# A nanobody against ribosomal protein uL22

The target is uL22, a protein of the large ribosomal subunit, from Candidatus Portiera aleyrodidarum. The binding site lies on its helices, where lysines are interspersed with aromatic and aliphatic side chains.

Target sequence: MEVIAKLCGVRLSAQKARLVANQIRGKSVYKALEILKFSSKKAAYIIKKTLKSVISNAKNKGMKIEKLIIYRIWVNEGKSFKRILPRAKGRMDRILKRTCHINIIGK

Starting nanobody sequence: QVQLQESGGGLVQAGGSLRLSCAASGSLFNIDGEGWYRQAPGKQRELVAAIINREVTNYANSVKGRFTISRDNAANTVYLQMNSLKPEDTAVYYCNVEAQYGGRPINDYWGQGTQVTVSS

The predicted pose of the binder on its target:
């Protein structure tokens, strides 16, 4: 039996999210929560939120959380947003704000 | 501002019991994690017990069967009942809540800690 949770359109680059996802792939959800809890990375909090949704969905299906593992986790790139920063002497810089979609299957 | 206040620590003989309390001052909402962590001298802070999404409990293996985490929603207070205490349970115990305060994103809030000392 599998459960899925997704978190779409988060303000985080897919590359940064994948680095954290790789740290927890295949681990128990409790071990993964421990890793994410003490990580200083922004991506860790966001992935932790998605993982907590997996846990809630698993509980609603009557699954034993103690045996739940992160079967698959992957990150898709989302839309990007432009932002304009003022510079000295009237010039403007444009920066790109990336988004991503986080997907977790627990089993 | 949010302040977490721990209480109930102290000195107790091995085999004894203590009950820790953690109360939040201020309005927290969207609470998705709360629990107790401990840190002995020279060691890293470690999980003792947590409530995930206000519905799932997780305990460190070293305390299963001896410690119980619970929440009183009316009092907005989290408790840790500690039975059959051992000298290796000696540590500073910290309350942690993951929640929103004001219009800010969900963040971790920590108490200042309460000392638990278990004598043999």
């Amino acid at each position: 039996m599998e459960v899925i949770a997704k978190l779409c359109g988060v303000r985080l680059s897919a590359q940064k999210a994948r680095l954290v996802a790789n740290q927890i792939r295949g681990k128990s959800v409790y071990k993964a929560l421990e890793i994410l809890k003490f990580s200083s990375k922004k991506a860790a909090y966001i992935i932790k939120k998605t993982l907590k949704s997996v846990i809630s969905n698993a509980k609603n299906k009557g699954m034993k959380i103690e045996k739940l593992i992160i079967y698959r986790i992957w990150v898709n790139e989302g839309k990007s947003f432009k932002r304009i920063l003022p510079r000295a002497k009237g010039r403007m810089d444009r920066i790109l704000k990336r988004t991503c979609h986080i997907n977790i299957i627990g089993k | 501002q949010v302040q977490l206040q721990e209480s109930g620590g102290g000195l107790v003989q091995a085999g004894g019991s203590l009950r820790l309390s953690c109360a939040a001052s201020g309005s927290l909402f969207n609470i998705d994690g709360e629990g107790w962590y401990r840190q002995a001298p020279g060691k890293q802070r470690e999980l003792v017990a947590a409530i995930i999404n206000r519905e799932v409990t997780n305990y460190a293996n070293s305390v299963k069967g001896r410690f119980t985490i619970s929440r009183d929603n009316a009092a907005n207070t989290v408790y840790l009942q500690m039975n059959s205490l051992k000298p290796e349970d000696t540590a500073v115990y910290y309350c942690n809540v993951e929640a929103q305060y004001g219009g800010r994103p969900i963040n971790d809030y920590w108490g200042q800690g309460t000392q638990v000392t278990v004598s043999s």

Residues are numbered sequentially along each chain, not by an antibody scheme. Every structure and every shift in binding here is computed, not measured. Each mutant is made from the current lead, the best design so far, which to begin with is the starting nanobody.

## The CDR loops on the helical face

Problem. Do V56P and I106V give the target a stronger predicted partner than the current lead?

Solution. No, a far weaker one. In the lead, binder Val56 in CDR2 rests against target Ile55 and Ile65, and binder Ile106 in CDR3 against target Tyr45. Proline restricts the backbone and valine shortens the reach, so either could loosen a hydrophobic contact. The mutant cannot be placed reliably on the target, which leaves these as inferences.

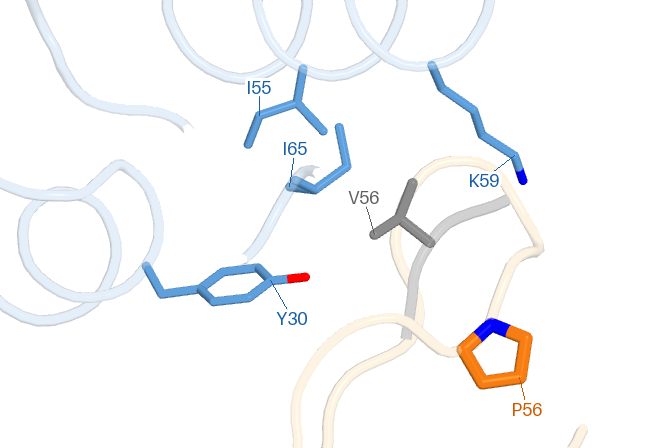
V56P, overlaid on the lead's pose near target Tyr30, Ile55, Lys59 and Ile65, with the old side chain gray, the new one orange and target residues blue. These views use one predicted model apiece and draw its polar contacts as dashes; only those that persist from model to model count as bonds in the text.

Problem. Determine whether predicted binding rises after N53G and N96S.

Solution. No, it falls steeply. Binder Asn53 in CDR2 hydrogen-bonds to the backbone of target Lys52, and binder Asn96 in CDR3 to target Lys37. Glycine has no side chain to offer and serine may be too short, but no dependable pose emerges to show what happens.

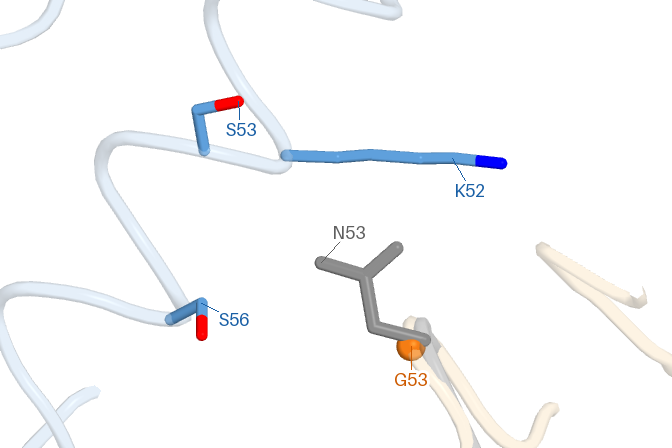
N53G, overlaid on the lead's pose beside target Lys52, Ser53 and Ser56.

Problem. Would T57A and D108E be a gain or a loss for modelled binding?

Solution. A large loss, with the binding mode left uncertain. Binder Thr57 in CDR2 bonds to target Tyr30 through its backbone, which alanine retains. Binder Asp108 in CDR3 forms a salt bridge with target Lys37, and glutamate keeps the charge on a longer arm. These contacts do not readily explain so large a drop.

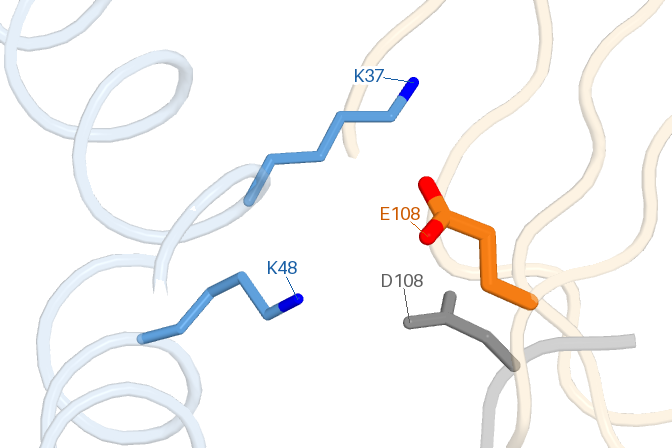
D108E beside target Lys37 and Lys48.

Problem. Do I106F and D108W make the predicted binder–target association less stable?

Solution. Yes, much less stable, and no convincing complex is found. Tryptophan cannot replace the salt bridge from binder Asp108 to target Lys37, while phenylalanine adds bulk where binder Ile106 meets target Tyr45. Lost charge, crowding or both could be responsible.

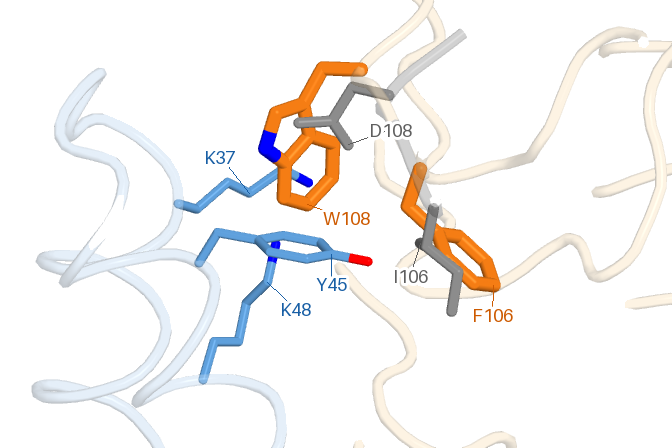
D108W and I106F near target Lys37, Tyr45 and Lys48.

Problem. Is a mutant with G33K and N53D expected to be a stronger partner than the current lead?

Solution. No, a far weaker one, without a trustworthy pose. Binder Gly33 in CDR1 only grazes target Lys52, so a lysine here brings positive charge toward positive charge. Aspartate at binder position 53 lacks the amide donor that asparagine can offer the backbone of that same target residue.

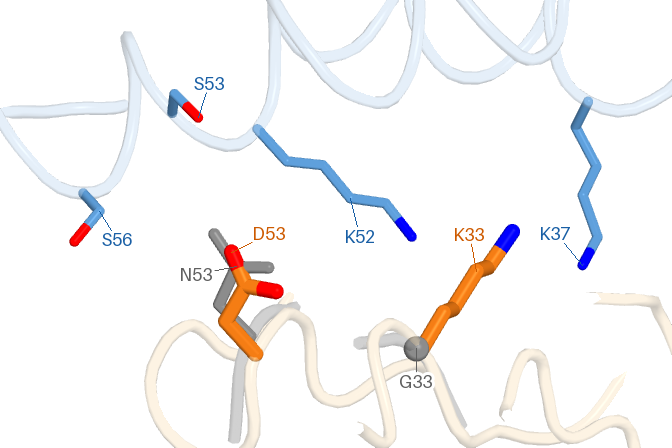
N53D and G33K, overlaid on the lead's pose among target Lys37, Lys52, Ser53 and Ser56.

Problem. Determine whether computed binding rises with N58R and E98Q.

Solution. No, it falls sharply, and the pose becomes unreliable. Binder Glu98 in CDR3 forms salt bridges with target Lys37, Lys48 and Lys52, which neutral glutamine cannot do. Arginine replaces binder Asn58, a CDR2 residue lying against target Tyr30. Both changes make the binder more positive, which probably suits this lysine-rich face poorly.

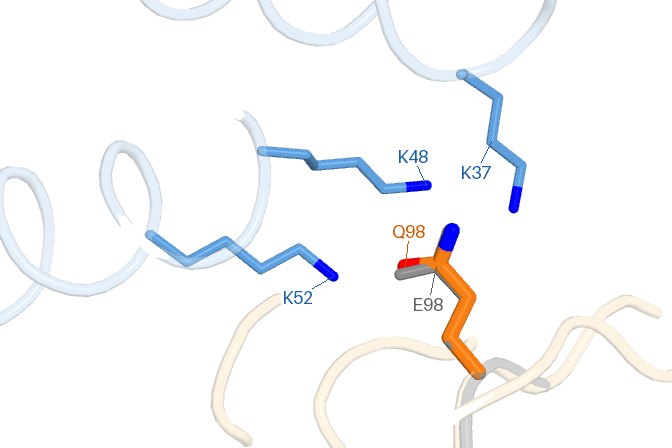
E98Q, overlaid on the lead's pose among target Lys37, Lys48 and Lys52.

Problem. Would D32S and N53D be a predicted gain or loss for binding?

Solution. A heavy loss, with no well-defined complex. Binder Asp32 in CDR1 holds target Lys52 through a salt bridge, packing and a backbone hydrogen bond. Serine gives up the charge, and an aspartate in place of binder Asn53 does not appear to compensate. The location of an acid may matter as much as net charge.

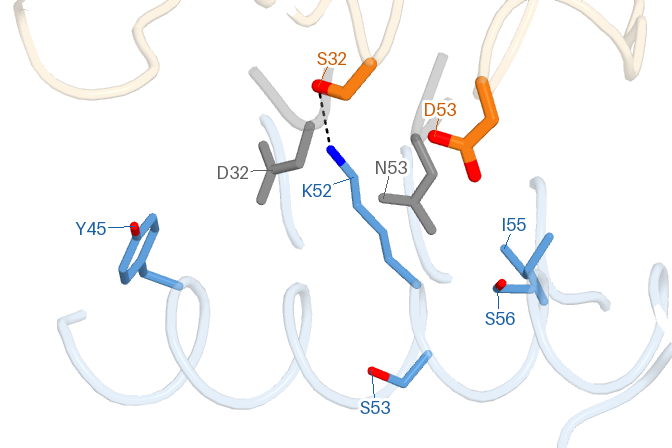
N53D and D32S near target Tyr45, Lys52, Ser53, Ile55 and Ser56.

## CDR2 and its neighbours

Problem. Do V56I and N58I make the modelled association less stable?

Solution. No, it becomes far more stable, and this mutant is now the current lead. Binder Ile56 keeps valine's contact with target Ile55 and trades Ile65 for Ser56 and Lys59. Binder Ile58 stays on target Tyr30, as asparagine did, and also reaches Ile65. Together they plausibly cover this hydrophobic patch better, though their shares cannot be separated.

The framework engages too: binder Arg45 meets target Phe38, and the backbone of binder Leu47 bonds to target Tyr30. Against that, binder Glu46 approaches the like-charged target Glu34, binder Ile52 leaves target Tyr30 and Leu33, and binder Asp32 stops packing on target Lys52.

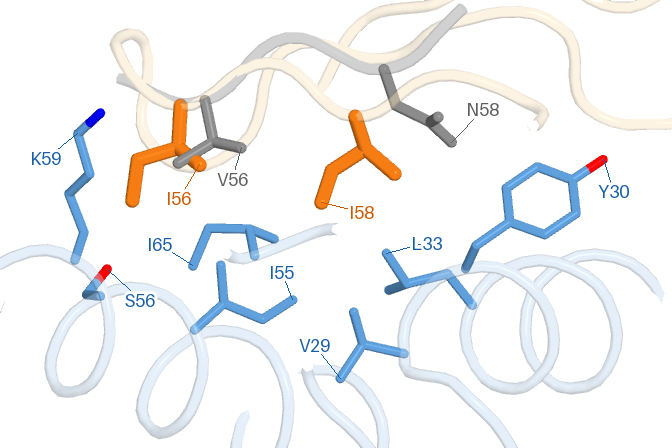
V56I and N58I among target Val29, Tyr30, Leu33, Ile55, Ser56, Lys59 and Ile65.

Problem. Could you check whether G33K and I56V give the target a stronger predicted partner?

Solution. No, a weaker one. Binder Lys33 packs against target Lys52 but sits close to target Lys37, where repulsion is likely. Binder Val56 touches target Ile55, Lys59 and Ile65 while losing Ser56, and binder Asp32 loses its backbone bond to target Lys52. The charge clash is a reasonable suspect, but the smaller valine may contribute.

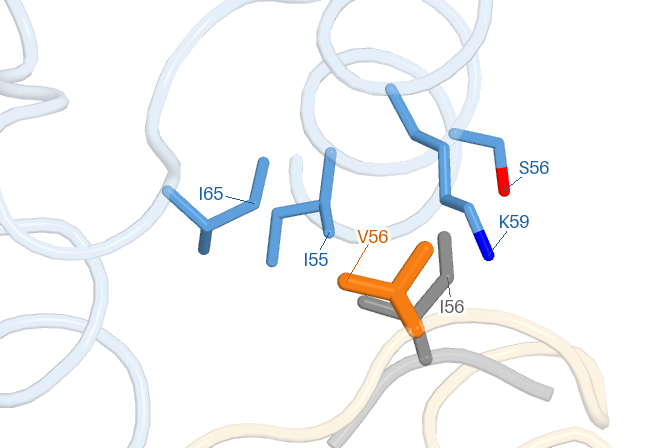
I56V beside target Ile55, Ser56, Lys59 and Ile65.

Problem. Determine whether modelled binding rises after I52Y and N53I.

Solution. No, it drops a long way, and no credible pose remains. In the current lead, binder Ile52 lies against target Lys52, and binder Asn53 now hydrogen-bonds to target Ser56. Isoleucine cannot make that bond, and tyrosine needs more room, so either change could unsettle CDR2.

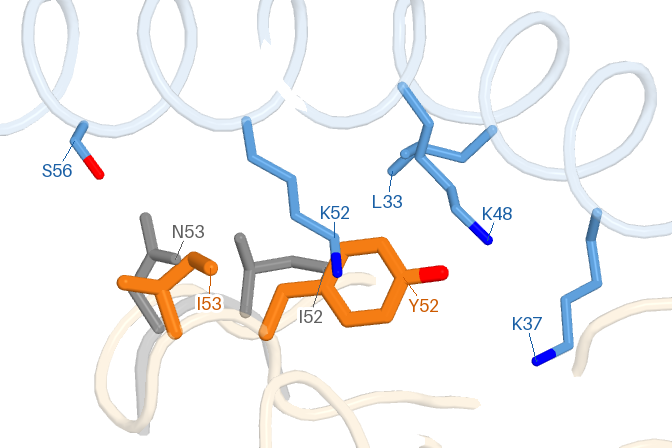
I52Y and N53I, overlaid on the lead's pose near target Leu33, Lys37, Lys48, Lys52 and Ser56.

Problem. Would I56L and D108E be a gain or a loss for expected binding?

Solution. A large loss, with the mutant's placement in doubt. Leucine branches differently from binder Ile56, which fits against target Ile55, Ser56 and Lys59. Glutamate lengthens the acid that pairs with target Lys37. D108E also accompanied a large loss with T57A, hinting that length matters at binder position 108, although it is never tested alone.

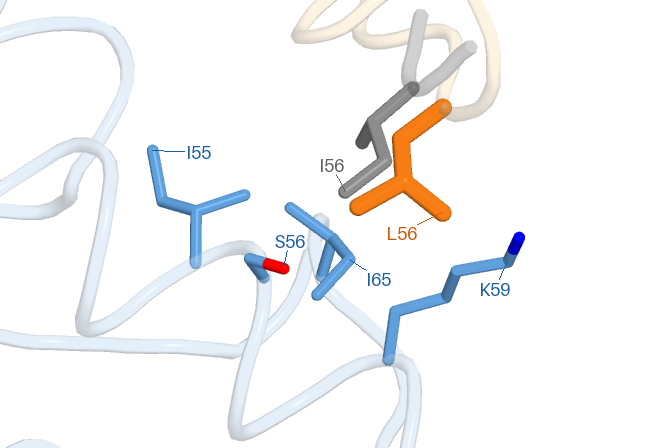
I56L beside target Ile55, Ser56, Lys59 and Ile65.

Problem. Do D32N and N53Q make the computed association less stable?

Solution. Yes, far less stable. Binder Asn32 keeps the backbone hydrogen bond to target Lys52 but loses aspartate's salt bridge. Binder Gln53 merely brushes target Lys52 and Ser56, without asparagine's bond to Ser56. Similar-looking side chains thus remove specific polar contacts, which probably explains the fall.

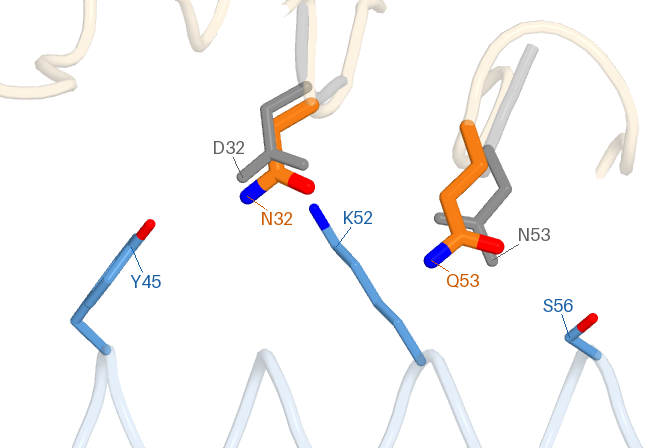
D32N and N53Q near target Tyr45, Lys52 and Ser56.

Problem. Is a mutant with I52V and I56Q predicted to be a stronger partner than the current lead?

Solution. No, a roughly equivalent one, so the lead stays. Binder Val52 still touches target Lys52, and binder Gln56 keeps target Ile55 and Lys59, though not Ser56. Binder Asn53 switches its hydrogen bond from target Ser56 to the backbone of Lys52. Binder position 56 apparently need not be strictly hydrophobic, perhaps because glutamine's methylenes can supply the packing.

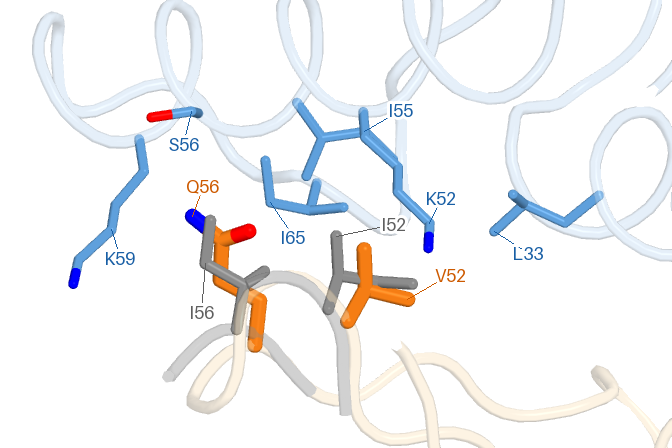
I56Q and I52V near target Leu33, Lys52, Ile55, Ser56, Lys59 and Ile65.

## Around the target's lysines and Tyr45

Problem. Determine whether predicted binding rises with I58A and E98D.

Solution. No, it falls greatly, and the complex cannot be modelled with confidence. Alanine removes most of the side chain that binder Ile58 lays on target Tyr30 and Ile65. Aspartate keeps the charge of binder Glu98 but may be too short to span target Lys37, Lys48 and Lys52. Either loss of reach could account for the result.

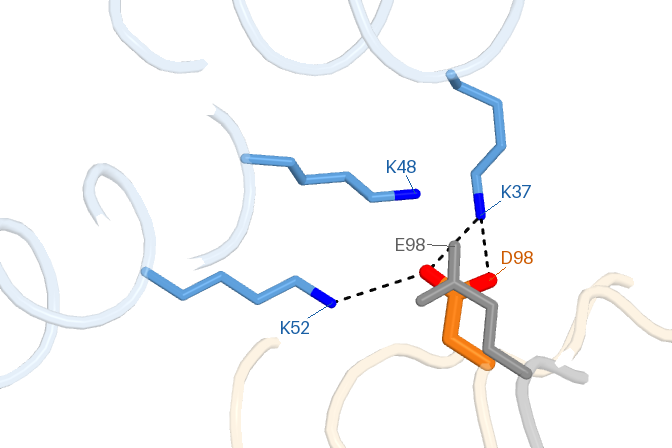
E98D among target Lys37, Lys48 and Lys52.

Problem. Would G33E and N107G be a gain or a loss for modelled binding?

Solution. A gain, and this mutant becomes the current lead. Where glycine hardly met the target, binder Glu33 forms salt bridges with target Lys48 and Lys52 and packs along the latter. Binder position 107 in CDR3 makes no lasting contact as asparagine or glycine.

The new salt bridges are the obvious explanation, but glycine may also let CDR3 adjust: binder Gly103 gains a backbone bond to target Lys49, and binder Pro105 settles on target Tyr45. Binder Lys64 bonds to the backbone of target Glu66, while the backbone bonds from binder Asp32 to target Lys52 and binder Leu47 to target Tyr30 disappear.

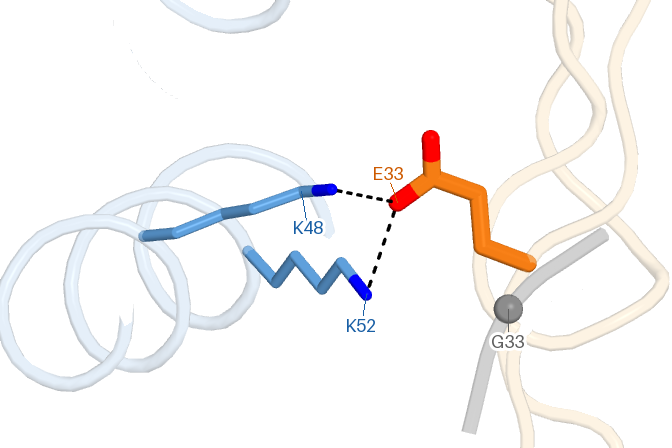
G33E beside target Lys48 and Lys52.

Problem. Do I52Y and P105L make the predicted association less stable?

Solution. No, stability is about the same, and neither change is kept. Binder Tyr52 retains target Lys52 and adds Leu33, while binder Leu105 takes over proline's contact with target Tyr45. Small gains and losses elsewhere, including the bond from binder Asn53 to target Ser56, may cancel. Since tyrosine fits here, N53I looks the likelier cause of the earlier drop with I52Y, although the lead has changed since.

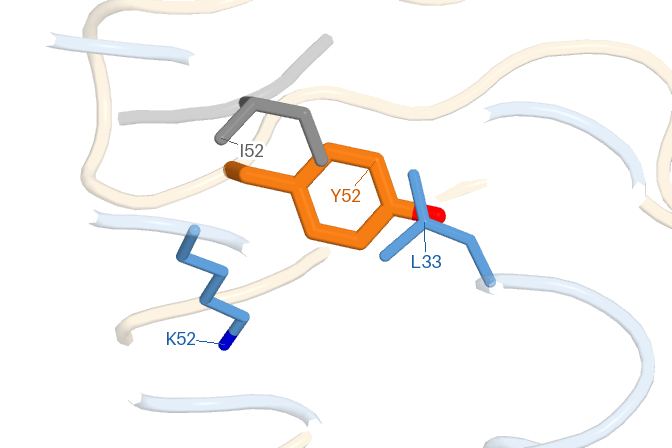
I52Y beside target Leu33 and Lys52.

Problem. Do E33W and Y59M give the target a stronger predicted partner than the current lead?

Solution. No, a far weaker one. Binder Trp33 touches target Leu33 but forfeits glutamate's salt bridges to target Lys48 and Lys52. Binder position 59 in CDR2 only skims target Tyr30 as either tyrosine or methionine. CDR2 also loosens, with binder Ile56 leaving target Ile65 and binder Ile58 leaving target Leu33. The lost charge is the likeliest cause, though it is not isolated.

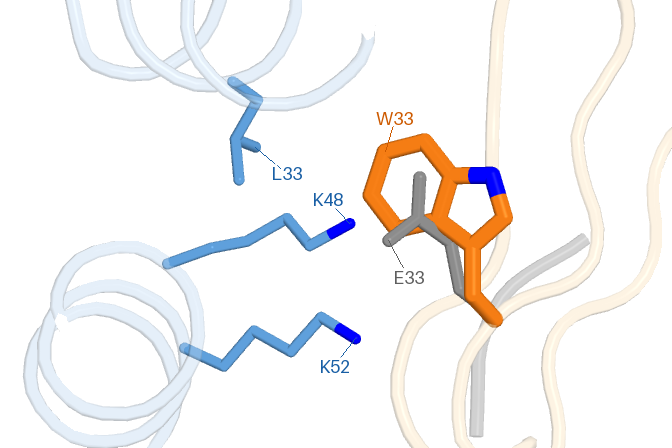
E33W near target Leu33, Lys48 and Lys52.

Problem. Determine whether computed binding rises after G103Y and P105L.

Solution. No, it stays about flat, and the lead is unchanged. Binder Tyr103 in CDR3 packs against target Leu7, Val10, Ile46 and Lys49, but glycine's backbone bonds to target Tyr45 and Lys49 are gone. Binder Leu105 again rests on target Tyr45. The new packing may simply offset the lost hydrogen bonds.

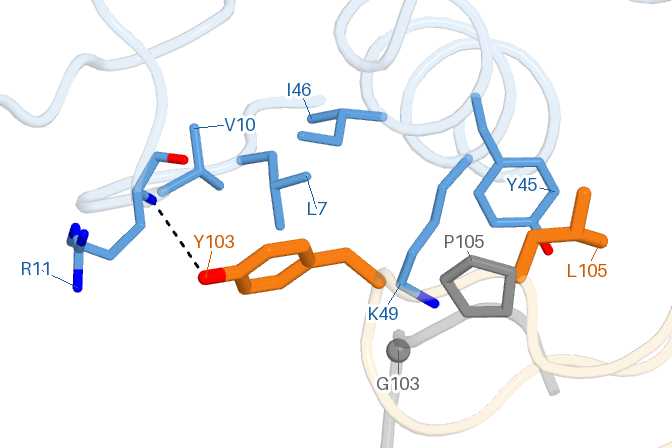
G103Y and P105L near target Leu7, Val10, Arg11, Tyr45, Ile46 and Lys49, with the old binder overlaid on the new pose.

## The whole interface

The best design carries G33E, V56I, N58I and N107G. It is predicted to bind far better than the starting nanobody, with a confidently modelled interface.

Its sequence: QVQLQESGGGLVQAGGSLRLSCAASGSLFNIDEEGWYRQAPGKQRELVAAIINREITIYANSVKGRFTISRDNAANTVYLQMNSLKPEDTAVYYCNVEAQYGGRPIGDYWGQGTQVTVSS

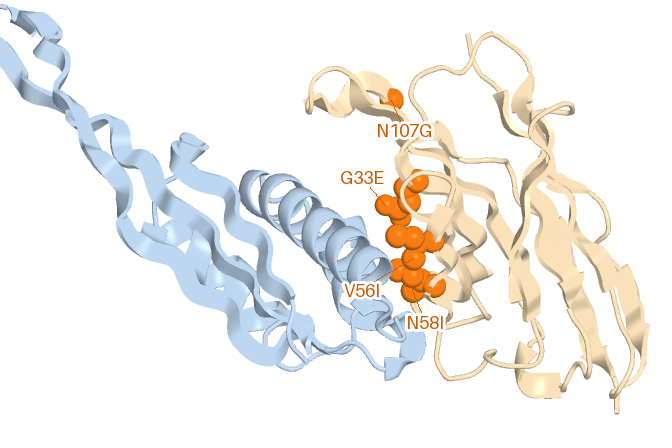
The final complex, with the target pale blue, the binder pale orange and side chains that differ from the start as orange spheres.

The predictions favor acids facing target Lys37, Lys48 and Lys52: aspartate at binder positions 32 and 108, and glutamate at 33 and 98. Beside them, binder Asn53 and Asn96 supply hydrogen bonds to target Ser56 and Lys37.

On the patch formed by target Tyr30, Leu33, Ile55 and Ile65, they favor isoleucine at binder positions 56 and 58, with glutamine also tolerated at 56. Framework Tyr37 and Trp110 of the binder cover target Lys37 and Phe38, though neither is varied. Binder positions 52, 103 and 105 appear more forgiving.

Because every mutant pairs changes, the cautions are provisional. The predictions argue against placing lysine or tryptophan at binder position 33, replacing Asn53, cutting back Ile58, or neutralizing or resizing the acids that meet the target's lysines.